# Designing a nanobody against muconolactone Delta-isomerase

The target, bacterial muconolactone Delta-isomerase: MSALHEFLVNIEIHWPRDLGDETIRRLSVDERAMAAELGAAGRLVRMWRVPGRRENWGLWRARDATELHETLSTLPVWPYMRVTVHPLAEHPVDPERQSERAGNRESRA

The starting nanobody (VHH): EVQLVESGGGVVQPGGSLRLSCVASRIDISTFNMAWYRQTPGNQRDWLATIAPKGTTFYADSVKGRFTVSRDNAKNTVYLQMNSLRPEDTALYYCRDYGYSYWGQGTLVTVSS

Modelled complex:
Amino acid sequence: MSALHEFLVNIEIHWPRDLGDETIRRLSVDERAMAAELGAAGRLVRMWRVPGRRENWGLWRARDATELHETLSTLPVWPYMRVTVHPLAEHPVDPERQSERAGNRESRA
Amino acid sequence: EVQLVESGGGVVQPGGSLRLSCVASRIDISTFNMAWYRQTPGNQRDWLATIAPKGTTFYADSVKGRFTVSRDNAKNTVYLQMNSLRPEDTALYYCRDYGYSYWGQGTLVTVSS
């Protein structure tokens, strides 16, 4: 299995004033579908809403920063996103990594 | 109106291969993510693969290593190369555009002897 690194990503959505409501709804539907696909592909691990704001935090996995950027730039709402990325390193006492090693993650081929 | 037309489905034995095509009209797919889904009776559509305008691809675990999505923007076409087919791959296969959220009518793939 190739190594994936984790990134904590903050995304704010800023719609232009002249973008129509139907376009926003359509983009939002496609964005949700794309996010579900990235989740199924093991690339978007978790997301959290920031209450009261058009803003989320997500835990993302990618081979490197270049792949992460390419992935984020494919999102339907990319032109309207403000993105902050925090690369994360493995922590030796992370309880979730022990659970992942014991769990059902795919191993190296 | 936007149309997506899938083709290339058929009957194939286990271990065989098929190549599906999705030809788009009335939309230039070169700027949109495109995806393949499949559906078996009584179930939701399952996502299989997505290809971005620049060629980045994502796959569901169930097909990774066996299926390859590609695009030919000059032909306004997306392909799904399916290798090492299994009976559980039997389904109606759809393509989807993320520009207008249209679906094709589907092409049937049957994997059996």
């Amino acid at each position: 299995m190739s190594a994936l690194h984790e990134f904590l990503v903050n995304i704010e959505i800023h719609w232009p004033r002249d973008l129509g409501d139907e376009t926003i709804r359509r983009l939002s539907v496609d964005e949700r579908a794309m996010a579900a696909e990235l989740g199924a592909a093991g690339r978007l691990v978790r997301m959290w809403r920031v209450p009261g704001r058009r803003e989320n935090w997500g835990l993302w996995r990618a081979r490197d920063a270049t792949e992460l950027h390419e992935t984020l730039s494919t999102l339907p709402v990319w032109p309207y996103m403000r993105v902050t990325v925090h690369p994360l390193a493995e922590h030796p006492v992370d309880p979730e990594r022990q659970s992942e090693r014991a769990g059902n993650r795919e191993s190296r081929a | 109106e936007v149309q997506l037309v899938e083709s290339g489905g058929g009957v194939v034995q286990p271990g065989g291969s098929l190549r599906l095509s999705c030809v788009a009209s009335r939309i230039d797919i070169s700027t949109f993510n495109m995806a393949w889904y499949r559906q078996t009776p009584g179930n939701q559509r399952d996502w299989l693969a997505t290809i971005a305008p620049k060629g980045t691809t994502f796959y569901a675990d169930s097909v990774k290593g066996r299926f390859t999505v590609s695009r030919d923007n000059a032909k306004n076409t997306v392909y799904l190369q399916m290798n090492s087919l299994r009976p559980e791959d039997t389904a109606l296969y759809y393509c989807r555009d993320y520009g207008y959220s249209y679906w094709g009518q589907g092409t049937l793939v049957t994997v059996s002897s």

The site was mostly helical. On the target it ran from Arg26 through Asp30, Met34 and Glu37 to Ala41, took in a second stretch from Glu67 to Thr74, and included the loop residues Arg43 and Pro76. The starting nanobody met it with CDR3, parts of CDR1 and CDR2, and the framework residues Tyr37 and Trp47. Numbering is sequential along each chain and follows no antibody scheme.

Every structure and every change in binding described here was computed, and none was measured. Each candidate added one mutation to the best design so far, beginning with the starting nanobody.

1. With arginine in place of Tyr98 in the binder's CDR3, predicted binding dropped. The tyrosine had rested against the target's Asp30 and Glu37 and hydrogen-bonded to Glu37. Arginine might seem a natural partner for those acids, but the candidate could not be placed reliably on the target, hinting that charge was no substitute for the ring.

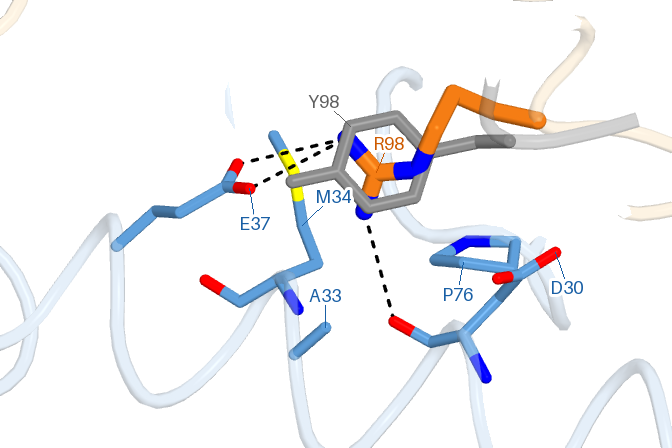
Arginine (orange) in place of Tyr98 (gray), with the target's Asp30, Met34, Glu37 and nearby residues in blue. Each close-up shows one of several predicted models, with close polar atoms joined by dashes; the text counts only contacts that most of the models share.

2. With glutamate in place of the same Tyr98, modelled binding was far weaker than for the best design so far. No trustworthy complex emerged. The mutation removed the ring and probably also set a negative charge against the target's Asp30 and Glu37.

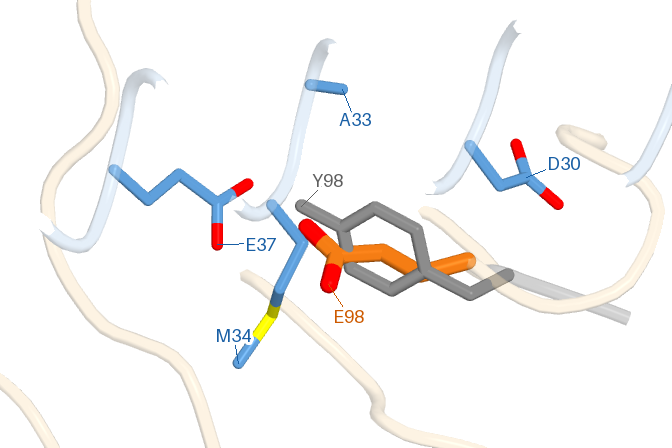
Glutamate in place of Tyr98, overlaid on the earlier pose near the target's Asp30, Met34 and Glu37.

3. Asparagine in place of Arg96, also in CDR3, was expected to make binding much poorer. The arginine had formed a salt bridge with the target's Asp30. Asparagine is shorter and neutral, so it could not supply that pairing, which may be why the binder's position became uncertain.

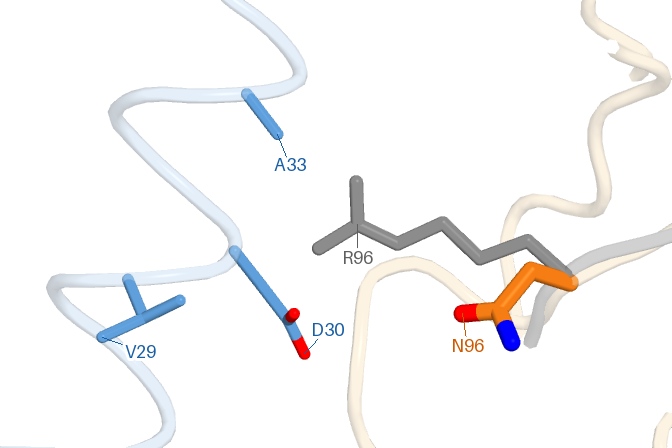
Asparagine in place of Arg96, laid onto the earlier pose beside the target's Val29, Asp30 and Ala33.

4. Modelling glycine in place of Ala35, in CDR1, appeared to impair binding severely. The alanine had only grazed the target's Glu37, too little contact to explain why the candidate had no dependable pose. Glycine's flexibility may have unsettled the binder itself.

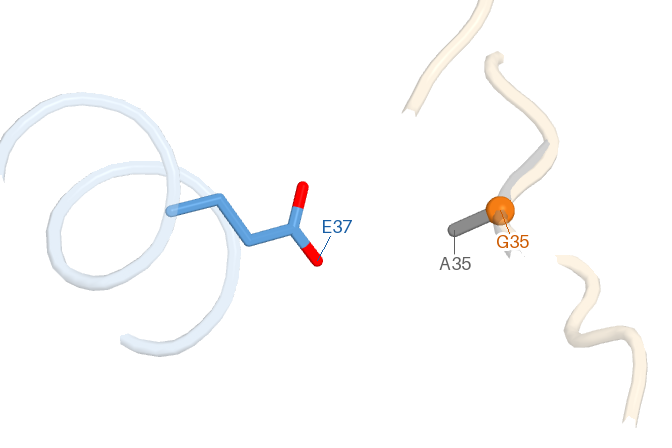
Glycine in place of Ala35, shown on the earlier pose with the target's Glu37.

5. Given leucine in place of the binder's Arg96, predicted binding fell sharply, and the arrangement of the complex was left in doubt. Leucine offers hydrophobic bulk but nothing to pair with the target's Asp30. As with asparagine, the missing salt bridge was the likely cause.

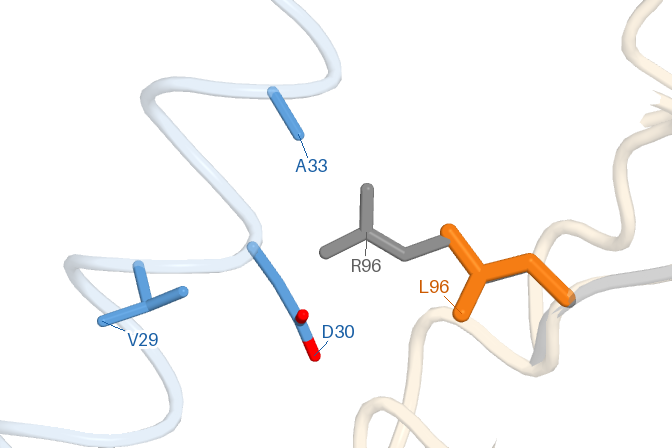
Leucine in place of Arg96, superimposed on the earlier pose by the target's Val29, Asp30 and Ala33.

6. With lysine in place of Gly99 in CDR3, computed binding was about the same as for the best design so far. The hydrogen bond to the target's Arg26 came from the binder's backbone, and it survived the added side chain. Elsewhere, the binder's Pro53 came to rest on the target's Thr74. The mutation was not kept.

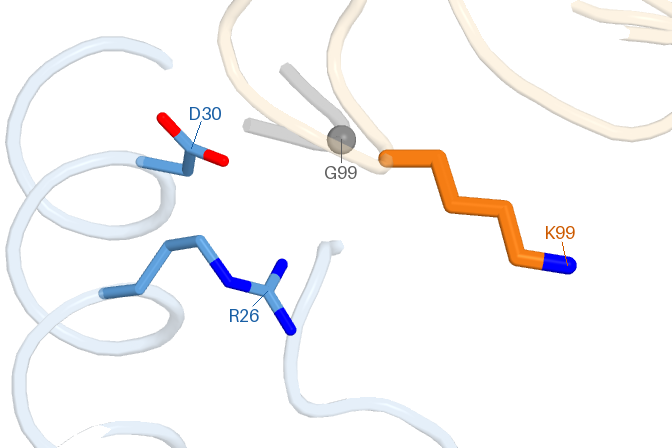
Lysine in place of Gly99, with the target's Arg26 and Asp30.

7. Proline in place of the binder's Arg96 was predicted to bind far more poorly, with no convincing docked structure. Like the other replacements here, it gave up the charge that had paired with the target's Asp30. Its rigid ring may also have distorted the base of CDR3.

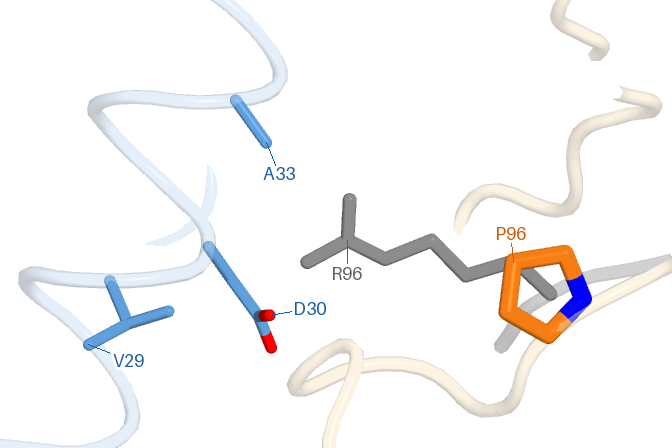
Proline in place of Arg96, overlaid on the earlier pose near the target's Val29, Asp30 and Ala33.

8. Serine in place of Tyr100 in CDR3 appeared, in the model, to damage binding badly. The tyrosine had merely brushed the target's Arg26, yet without it no reliable pose was found. The contacts did not account for this, though the ring may have helped hold the loop in shape.

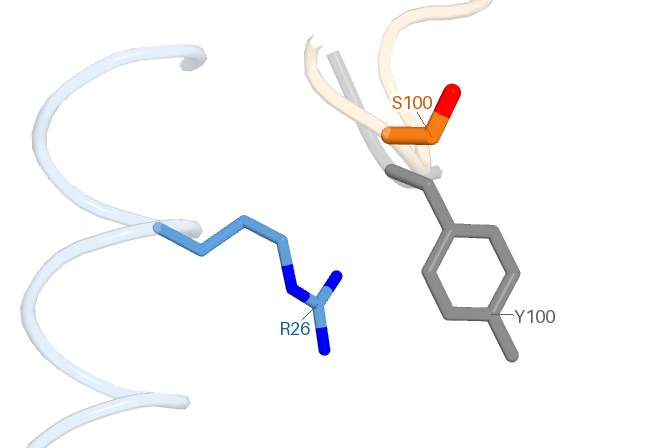
Serine in place of Tyr100, laid onto the earlier pose with the target's Arg26.

9. With glycine in place of the binder's Ser101, predicted binding dropped steeply. The serine had hydrogen-bonded to the target's Asp30. Glycine has no hydroxyl and loosens the backbone, and either change could explain why the complex was no longer well defined.

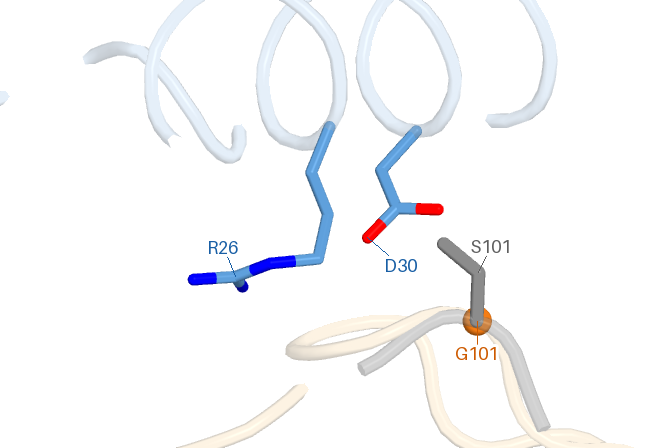
Glycine in place of Ser101, shown on the earlier pose beside the target's Arg26 and Asp30.

10. With alanine in place of Thr57 in CDR2, modelled binding was far stronger than for the best design so far. Neither residue made steady contact with the target. The binder's Pro53 gained packing against the target's Thr74, but that had also happened in candidate 6 without benefit, so the contacts left the gain unexplained. An indirect effect on the shape of CDR2 was one possibility. This candidate became the best design so far.

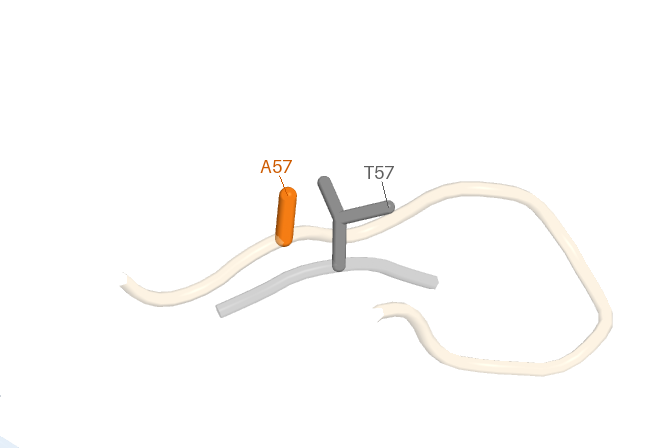
Alanine in place of Thr57, with no target residue close enough to be drawn.

11. Alanine in place of Asn33 in CDR1 was expected to make binding better. The asparagine had packed against the target's Met34 and hydrogen-bonded to the backbone of Thr74, while the alanine only skimmed them. However, the binder's Ala52 now met the target's Glu70 and Thr74, and its Thr56 met Glu70. In exchange, the binder's Thr50 lost its packing on Met34, and Phe58 its packing on Ala41. The smaller side chain seemed to let CDR2 settle against the target's second stretch of helix. The mutation was carried forward alongside Ala57.

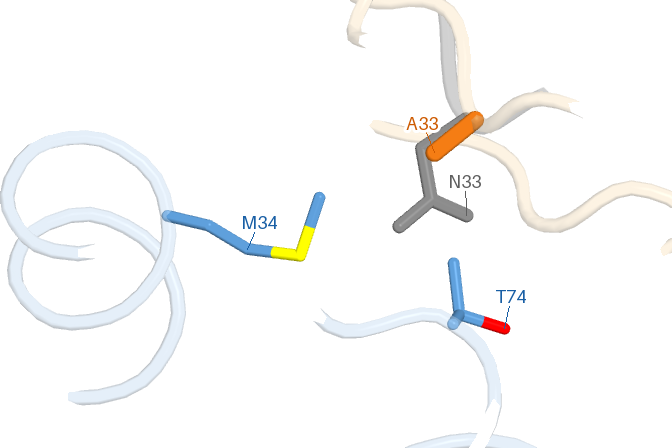
Alanine in place of Asn33, with the target's Met34 and Thr74.

12. Modelling leucine in place of Ala52 in CDR2 appeared to enhance binding. The alanine had touched the target's Glu70 and Thr74, and the leucine lay against Glu70 and Thr71. Around it, the binder's Ala33 packed on the target's Met34, Thr56 shifted its packing from Glu70 to Glu67, and Ser101 gained a hydrogen bond to Arg26. Glutamate and threonine carry nonpolar carbon as well as polar groups, and leucine probably covered that surface more fully. It joined Ala33 and Ala57 in the best design so far.

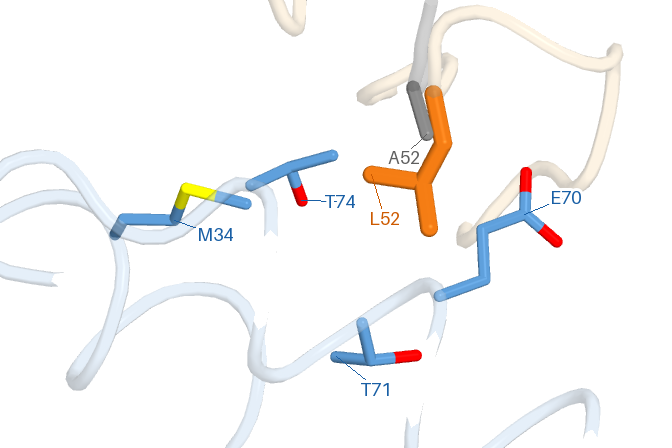
Leucine in place of Ala52, among the target's Met34, Glu70, Thr71 and Thr74.

13. When arginine in place of the binder's Tyr98 was tried on this updated design, predicted binding fell sharply. The tyrosine by now lay across the target's Asp30, Ala33, Met34 and Glu37. Arginine formed a salt bridge with Glu37 but gave up that packing, and the binder's Ser101 lost hold of the target's Arg26. Neither the salt bridge nor new packing of the binder's Lys54 on Glu70 seemed to make up for the ring.

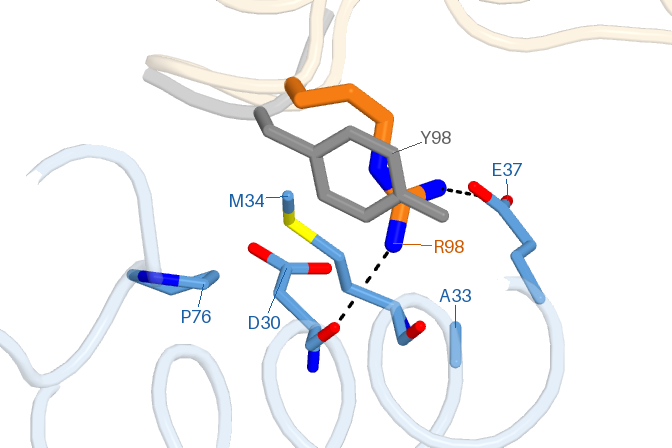
Arginine in place of Tyr98, facing the target's Asp30, Ala33, Met34 and Glu37.

14. With phenylalanine in place of the binder's Tyr98, computed binding was about level with the best design so far. The hydrogen bond to the target's Glu37 went with the hydroxyl, as did the packing on its Ala33, but the ring still covered Asp30, Met34 and Glu37 and reached Pro76. Together with the arginine and glutamate results, this suggested that the aromatic ring mattered more than the hydrogen bond. Tyrosine was retained.

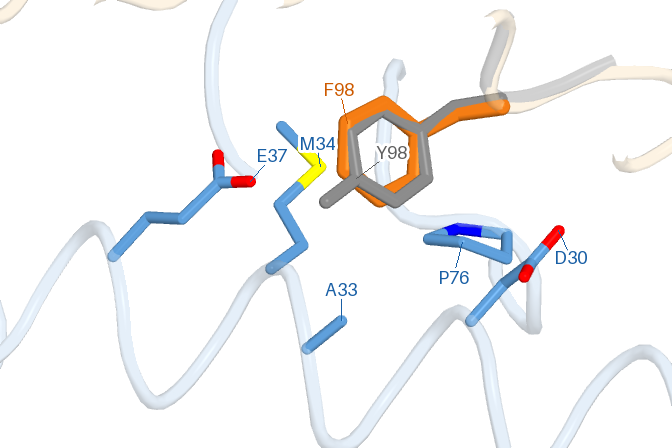
Phenylalanine in place of Tyr98, with the target's Asp30, Met34, Glu37 and Pro76.

15. Asparagine in place of the binder's Ser101 was expected to leave binding much poorer. The serine had hydrogen-bonded to both Arg26 and Asp30 of the target, whereas asparagine engaged Asp30 alone. The binder's Tyr98 also lost its packing on the target's Asp30 and Ala33. With glycine faring badly too, this spot seemed to need a side chain that was both polar and small.

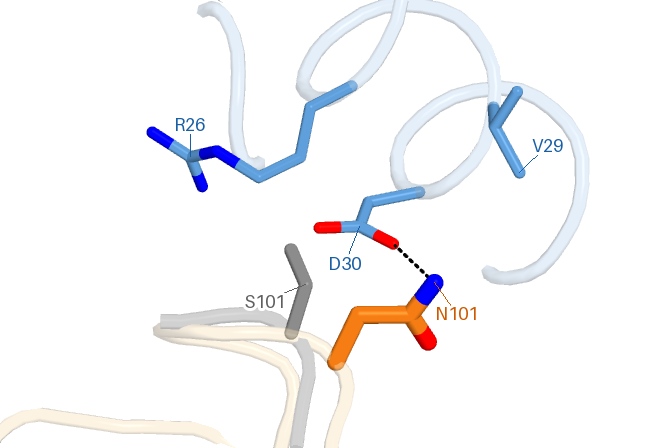
Asparagine in place of Ser101, near the target's Arg26, Val29 and Asp30.

16. Serine in place of Leu52 in CDR2 appeared to impair modelled binding greatly. It touched the target's Thr74 but left Glu70 and Thr71, which the leucine had covered. The binder's Ala33 came away from Met34 and Thr56 from Glu67, although Lys54 gained packing on Glu70. Since leucine had also outdone alanine, nonpolar bulk was probably what this position needed.

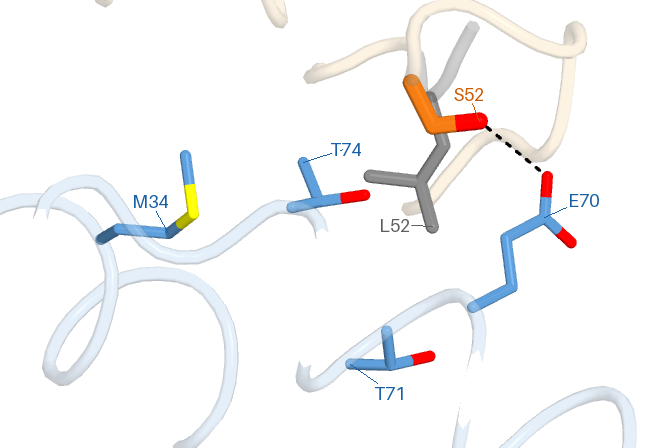
Serine in place of Leu52, with the target's Met34, Glu70, Thr71 and Thr74.

17. Given aspartate in place of Gly99 in CDR3, predicted binding dropped steeply. The backbone hydrogen bond to the target's Arg26 persisted, and the binder's Lys54 gained packing on Glu70. However, Ser101 lost its hydrogen bond to Arg26, and Tyr98 its packing on the target's Ala33. Lysine had been tolerated here in an earlier design, so simply having a side chain was unlikely to be the problem. The negative charge may have disturbed a loop that bound an already acidic patch.

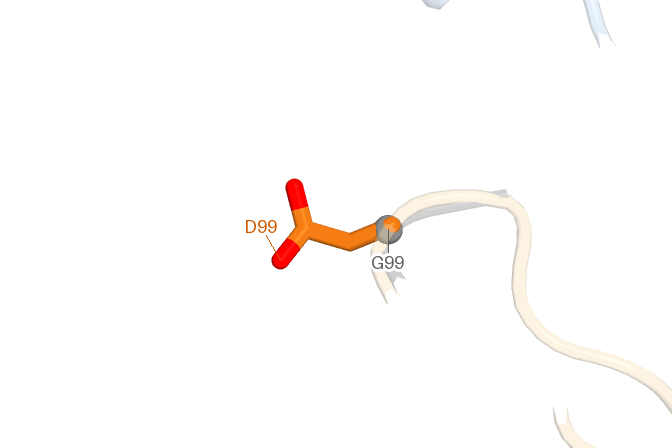
Aspartate in place of Gly99, with no target residue near enough to be shown.

The best design overall was candidate 12, with alanine in place of Asn33, leucine in place of Ala52 and alanine in place of Thr57. It was predicted to bind far better than the starting nanobody, and its interface was modelled with confidence.

The final sequence: EVQLVESGGGVVQPGGSLRLSCVASRIDISTFAMAWYRQTPGNQRDWLATILPKGTAFYADSVKGRFTVSRDNAKNTVYLQMNSLRPEDTALYYCRDYGYSYWGQGTLVTVSS

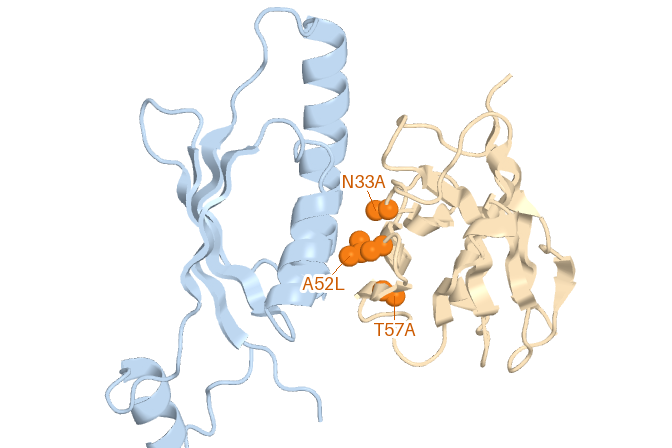
The final complex, with the target in pale blue, the binder in pale orange and the side chains that differ from the start as orange spheres.

So what did this target want from a binder? In CDR3, the predictions favored arginine at 96 to pair with the target's Asp30, an aromatic ring at 98 to lie across Asp30, Met34 and Glu37, and serine at 101 to bond with Arg26 and Asp30. Position 99 bound Arg26 through its backbone and accepted glycine or lysine. The binder's Tyr37 and Thr50 hydrogen-bonded to the target's Glu37, and its Trp47 and Phe58 added packing, though none of these was varied.

In the other loops, the predictions favored a small alanine at 33 beside the target's Met34, a bulkier, nonpolar leucine at 52 against Glu70 and Thr71, and alanine at 57, which made no steady contact. They disfavored neutral replacements for Arg96, a charged side chain at 98, aspartate at 99, glycine or asparagine at 101, and serine at 52. They also argued against trimming the binder's Ala35 or Tyr100, however little those residues touched the target.